Designing a nanobody against a Bacillales hydrolase

The nanobody covers a mostly helical surface near the C-terminus of a Bacillales hydrolase, where tryptophans lie among charged side chains, along with the loop that ends the chain. No experimental data stand behind the structures or binding outcomes described here; all are predictions.

Target sequence: MKEISAGGVVYRRNGDALELLMIEDRYSKWTLAKGKKEPGETDEETALREIEEETGVRGRIIAKLETVHYRYFHPKHGDVDKEVHYYLVEARSDDVTPQLSEITKAVWLPVNKAWQLQKEEGYDNNRSVIWKALNRLGVQPS

Starting nanobody: DVQLVESGGGLVQPGGSLRLSCAASESNFSKIDMAWYRQGPGEQRELVAVIDNNGRTFYADSVKGRFTISRDNAKNMVYLLMSNLRPEDTAVYYCNRFFKAPWGQGTQVTVSS

In silico complex, binder last:
């Protein structure tokens, strides 16, 4: 069985600060907003819809970052080949309203704190995605 | 107060190799993510490579497969091995802790025939 999801690294500029939107899932892991593609959607439409559903943040696609592949076992569906299409997304709204049925927190973090939080409390397959976002954004040390 | 001393730059022909070194006066060096940056003529400084405190490495697409970042925590050193150099790799190269200031003087790499 093949499963397609999309999501992204959402960023904003708050004065001189560059911030990333990070979510905490129900397993206390820090991750990126994503969700399953619906019939008739593009991957980009899925990413923007899922970001808004999970966090309340509306966004605009800037670039494709990475497609992450992995396998897992589902008790009902058996072996699942999962792919997640990750995009760099510019925030078009600031207010965060976490979807508590799916996640526990959604917060804006300075890029250095997001990088460290993902390293310490995130999933390994998100590390390269966040790296590509930071590289694409041309992050300058202050 | 952190001091960063980059060295190993020079003039090299296209296709050549150089190894850059960075000495860091950082008391918690083994727990700090380190990076190499570069700044070409008239350009902004850009990230080239990162090595985290666990030794995982990340590279800009423009250098992936040609450059190798490494570290020696016993000596507080970071290295950048550059292979198959191209004229567009010409820049001043800087090392630093990831997302931190201040900057060292850098080391000039010039790739020219």
């Amino acid at each position: 069985m093949k499963e397609i999801s999309a999501g992204g690294v959402v960023y904003r500029r708050n004065g001189d600060a560059l911030e990333l939107l990070m979510i905490e899932d129900r397993y206390s892991k820090w991750t990126l907003a994503k969700g399953k593609k619906e019939p008739g959607e593009t991957d980009e439409e899925t990413a923007l819809r899922e970001i808004e559903e999970e966090t309340g943040v509306r966004g605009r696609i800037i670039a494709k970052l990475e497609t992450v592949h992995y396998r897992y076992f589902h008790p009902k569906h058996g072996d699942v080949d999962k792919e997640v299409h990750y995009y760099l997304v510019e925030a078009r709204s600031d207010d965060v309203t976490p979807q508590l049925s799916e996640i526990t927190k959604a917060v804006w973090l300075p890029v250095n704190k997001a990088w460290q939080l993902q390293k310490e409390e995130g999933y390994d397959n998100n590390r390269s995605v966040i790296w590509k976002a930071l590289n694409r954004l041309g992050v300058q040390p202050s | 107060d952190v001091q960063l001393v980059e060295s190993g730059g020079g003039l090299v022909q296209p296709g050549g190799s150089l190894r850059l070194s960075c000495a860091a006066s950082e008391s918690n060096f083994s727990k700090i993510d380190m990076a190499w940056y570069r700044q070409g003529p008239g350009e902004q400084r850009e990230l080239v490579a990162v090595i985290d405190n666990n030794g995982r490495t990340f590279y800009a697409d423009s250098v992936k497969g040609r450059f190798t970042i490494s570290r020696d925590n016993a000596k507080n050193m970071v290295y950048l091995l550059m292979s198959n150099l191209r004229p567009e790799d010409t820049a001043v190269y800087y090392c630093n802790r990831f997302f931190k200031a201040p900057w060292g003087q850098g080391t000039q790499v010039t790739v020219s025939s």

Residues are numbered sequentially along each chain, with no antibody numbering scheme. Each trial makes one or more replacements in the incumbent, the best binder so far.

1. Is D52->S/F58->I predicted to bind better or worse than the starting design? In the binder's CDR2, D52 forms a salt bridge with target R127, and F58 rests against target W115, R127 and W131. Far worse, the prediction says. The variant has no reliable placement on the target. Losing a charge pair and a broad aromatic surface could each be costly, and this trial cannot separate them.

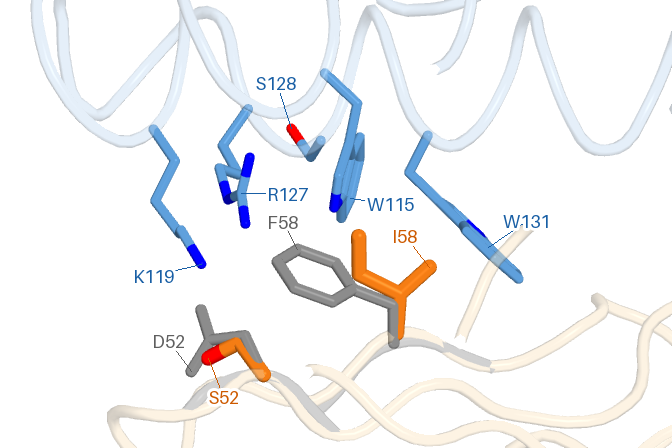
D52->S/F58->I laid onto the incumbent's pose, with old side chains gray, new ones orange and target residues, including W115, R127 and W131, blue. Throughout, dashed lines are the polar contacts of just the one model drawn; only those that persist from model to model count as bonds in the text.

2. If the incumbent acquires F58->L/Y59->E, which way does predicted binding move? Beside F58 in CDR2, Y59 makes a backbone hydrogen bond to target W131. Sharply downward, most likely. No trustworthy complex emerges. Glutamate still has the backbone atoms for that bond, so the missing ring at 58 is a plausible cause, though the new charge at 59 may also matter.

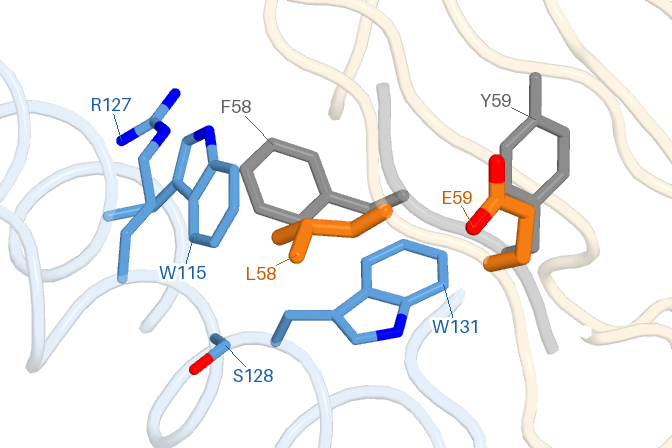
F58->L/Y59->E beside target W115, R127, S128 and W131.

3. What is F98->L expected to do to binding, given that this CDR3 ring lies against target W115? Essentially nothing; predicted binding is about the same, and the incumbent stays. Leucine also reaches W115, although binder F99 loses its contact with target V111. A smaller hydrophobic side chain appears to be enough at 98.

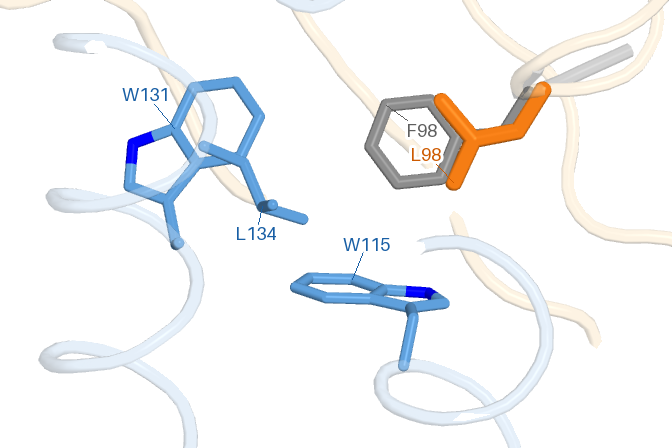
F98->L among target W115, W131 and L134.

4. Is N53->Y/Y59->F likely to harm modelled binding? In CDR2, N53 hydrogen-bonds to target K119, while Y59 has its backbone bond to target W131. Yes, the expected harm is large. The variant cannot be placed with confidence. Phenylalanine keeps both ring and backbone at 59, so suspicion falls more on fitting a bulky tyrosine beside K119.

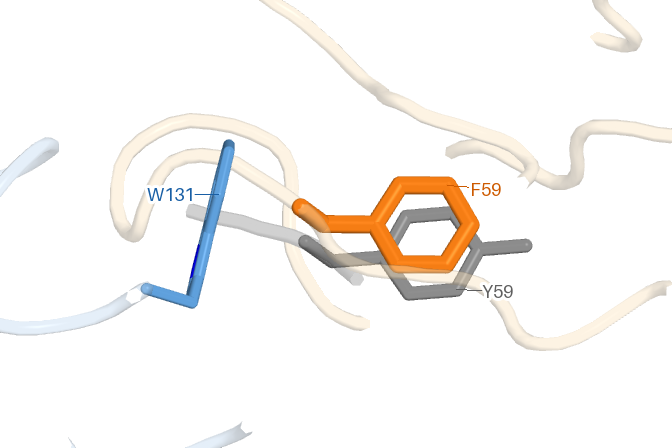
The Y59->F replacement next to target W131.

5. Would F58->G alone be expected to bind better or worse than the incumbent, whose CDR2 ring spans target W115, R127 and W131? Much worse, by prediction. No dependable binding arrangement remains, and this time position 58 alone is responsible. Glycine removes the whole side chain and makes the backbone more flexible, probably leaving the two tryptophans without an important partner.

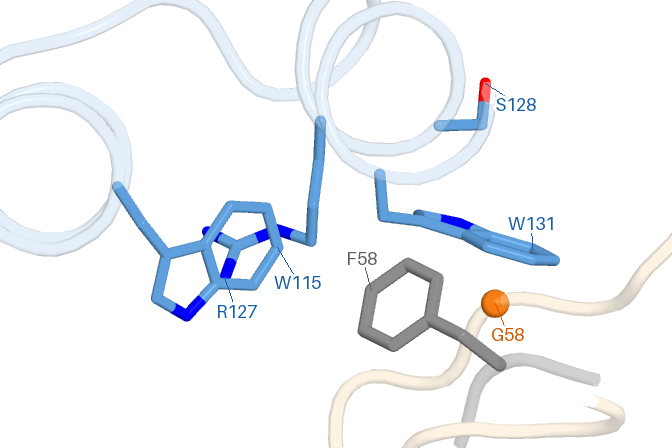
F58->G with target W115, R127, S128 and W131.

6. Suppose the incumbent takes on D33->E/D52->F: where does computed binding go? D33 in CDR1 hydrogen-bonds to target W115 and pairs with target K119, while D52 in CDR2 pairs with target R127. Steeply down, in the model. The binder's position becomes uncertain. Phenylalanine cannot form a salt bridge, and glutamate may carry its charge too far out to suit both partners; either could explain the drop.

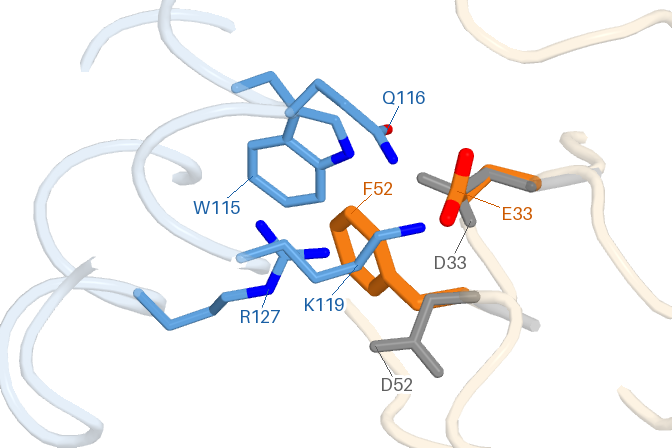
D33->E/D52->F laid onto the incumbent's pose, near target W115, K119 and R127.

7. What follows from K100->I/A101->M? Both CDR3 residues only graze the target's tail, K100 at P141 and A101 at P141 and S142. Predicted binding becomes far weaker. There is no convincing pose, and such faint original contacts do not explain so large a loss. Removing the charge or adding bulk might alter the shape of CDR3.

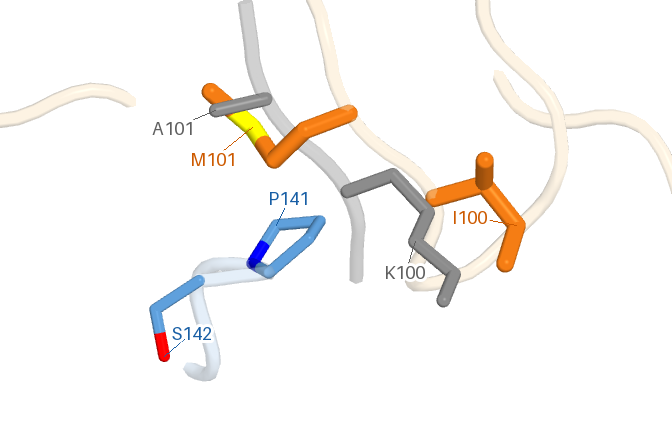
K100->I/A101->M beside target P141 and S142.

8. Should N53->T/F58->I be expected to hurt? These CDR2 positions supply the hydrogen bond to target K119 and the ring against target W115, R127 and W131. Yes, severely, according to the prediction. The complex is too uncertain to show new contacts. Isoleucine may be a poor substitute for a flat ring, consistent with trial 5, but threonine could share the blame.

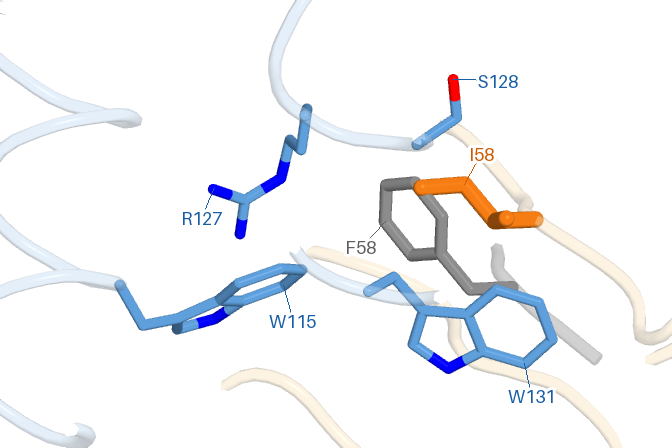
The F58->I replacement facing target W115, R127 and W131.

9. Is V50->L/A101->V predicted to bind better or worse than the incumbent? V50 in CDR2 touches target W131, and A101 in CDR3 scarcely reaches target P141 and S142. Better, as computed, and it becomes the incumbent. L50 meets both W115 and W131, while V101 settles against P141 and S142. Modestly larger hydrophobic groups seem to fill spare room, although their shares are not separated here. The gain comes even as binder K64 nears the like charge of target K132.

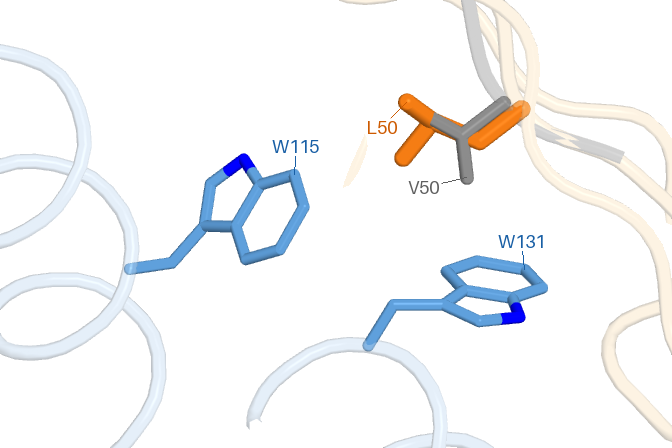
The V50->L replacement with target W115 and W131.

10. With N53->D/Y59->F added in CDR2, which direction does predicted binding take? N53 offers a hydrogen bond to target K119, and Y59 a backbone bond to target W131. Upward, most likely, and both replacements are carried forward. D53 forms a salt bridge with K119, and F59 keeps the backbone bond. The charge pair, made with little change in size, is the likelier cause. Y59->F also appears in trial 4, which points toward Y53 as the trouble there, though the incumbent has since changed.

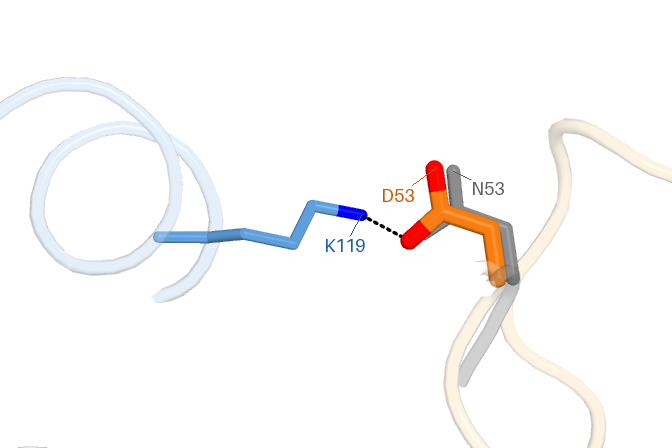
The N53->D replacement next to target K119.

11. What consequence does L50->V have, when this CDR2 leucine lies against target W115 and W131? Modelled binding weakens, so L50 stays. Valine keeps W131 but no longer reaches W115, and a contact gained between binder F99 and target L134 does not compensate. This reversal isolates position 50 and suggests that leucine helps by spanning both tryptophans.

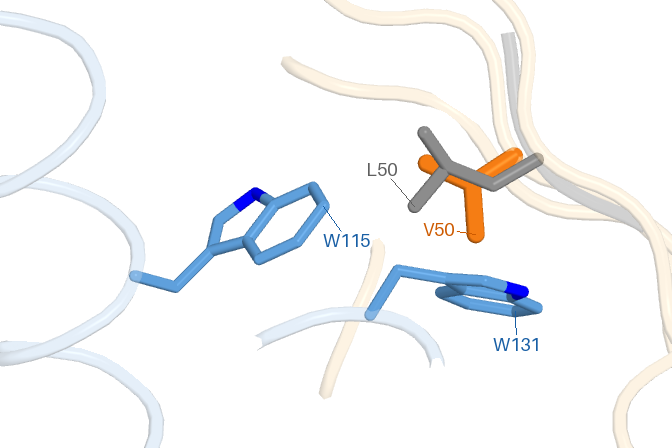
L50->V beside target W115 and W131.

12. Is K100->V likely to be harmful, given that this CDR3 lysine only brushes target P141? Yes, binding is predicted to fall. Valine touches P141 just as lightly, so the contacts offer no explanation. Perhaps a flexible, charged side chain suits this loop better than a branched, hydrophobic one.

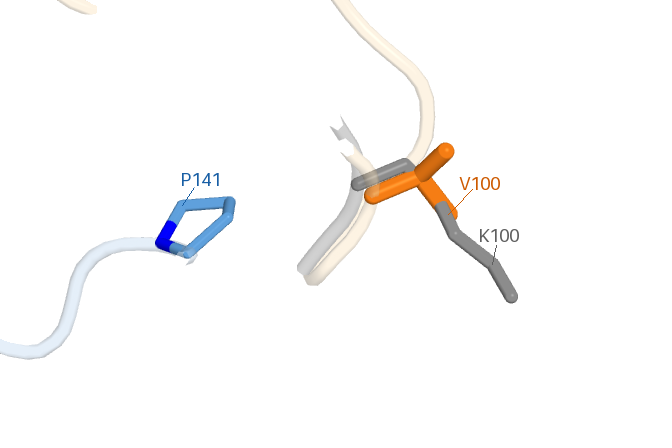
K100->V near target P141.

13. Would R56->K/F58->Y be expected to bind more or less well than the incumbent? In CDR2, R56 now skims target D124, R127 and S128, while F58 presses on target W115, R127 and W131. Less well, by prediction. Y58 keeps those contacts and adds a hydrogen bond to R127, and K56 only grazes R127. An extra bond evidently guarantees nothing: the hydroxyl may be costly to bury, or arginine may contribute something lysine cannot.

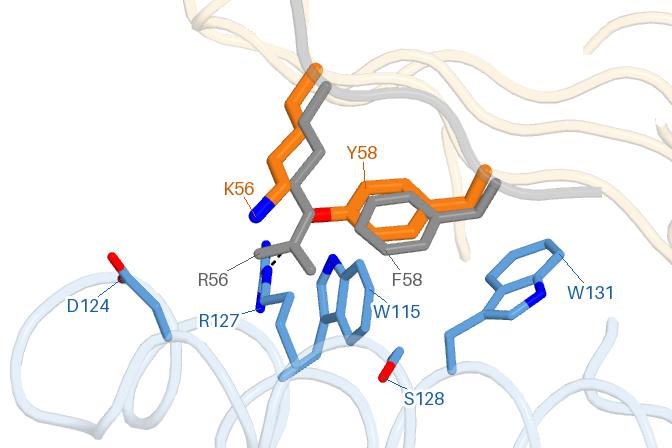
R56->K/F58->Y among target W115, D124, R127, S128 and W131.

14. If the incumbent acquires F58->L/K100->N, where does computed binding head? F58 in CDR2 covers target W115, R127 and W131, whereas K100 in CDR3 hardly meets target P141. Far downward, the model indicates. L58 contacts target S128 and W131 but gives up W115 and R127, and N100 remains marginal. Binder L47 loses a backbone hydrogen bond to target N135, while binder R56 gains a salt bridge with target D124. The lost ring probably matters, though trial 12 shows that replacing K100 can also cost.

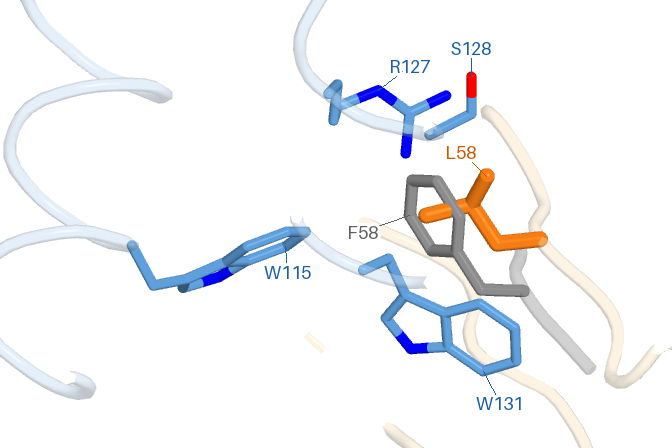
The F58->L replacement with target W115, R127, S128 and W131.

15. How is N96->I expected to affect binding, when this CDR3 asparagine has no consistent contact with the target? Predicted binding becomes stronger, and the variant is the new incumbent. I96 sits against target P141. Nearby, binder Y37 gains a hydrogen bond to the backbone of target V139, binder F98 meets V139, and binder F99 bonds backbone to backbone with target S142. A nonpolar neighbor for the proline seems to help seat the whole tail.

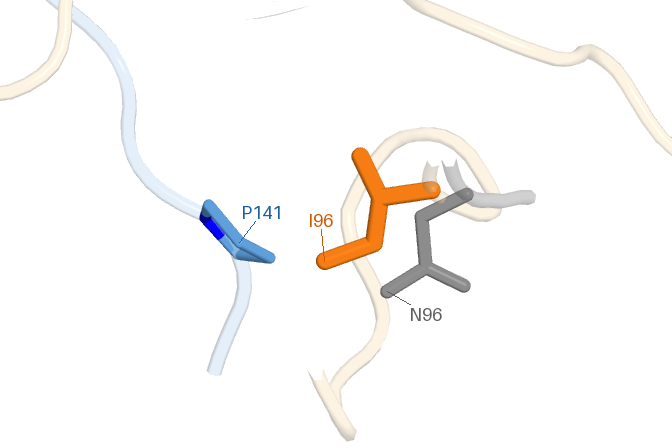
N96->I beside target P141.

16. Is F99->A/V101->I likely to damage predicted binding? In CDR3, F99 lies against target V111, N112 and W115, V101 against target P141 and S142, and both bond backbone to backbone with S142. Yes, heavily, as modelled, and the incumbent stays. No credible pose is found. Stripping away the F99 ring is the more obvious suspect, but isoleucine might also crowd the tail.

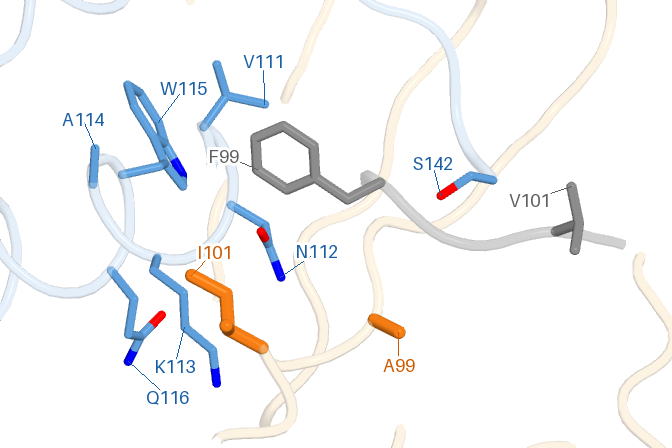
F99->A/V101->I laid onto the incumbent's pose, near target V111, N112, W115 and S142.

The best design overall comes from trial 15. It carries V50->L/N53->D/Y59->F/N96->I/A101->V, has a confidently modelled interface, and is predicted to bind far better than the starting nanobody.

Final nanobody: DVQLVESGGGLVQPGGSLRLSCAASESNFSKIDMAWYRQGPGEQRELVALIDDNGRTFFADSVKGRFTISRDNAKNMVYLLMSNLRPEDTAVYYCIRFFKVPWGQGTQVTVSS

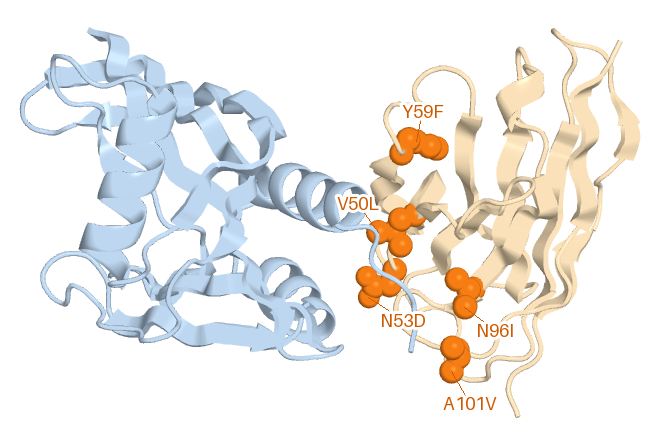
The whole final complex, with the target pale blue, the binder pale orange and side chains that differ from the start as orange spheres.

The predictions favor a binder that covers target W115 and W131 with hydrophobic side chains: phenylalanine at 58, leucine at 50 to reach both rings, and phenylalanine or leucine at 98. Binder L47 and F99 extend that cover. Around it, they favor aspartates facing the target's positive charges, at 33 and 53 for K119 and at 52 for R127, although none of these is tested alone. At the target's tail, they favor nonpolar company for P141, most clearly isoleucine at 96, alongside binder Y37, V101 and W103, with hydrogen bonds holding the tail's backbone.

The predictions argue against removing the ring at 58, shortening L50, or trading K100 for valine, however slight that lysine's contact looks. Bulky aromatics at 52 or 53, tyrosine at 58 and alanine at 99 also seem best avoided, though that evidence comes only from paired replacements.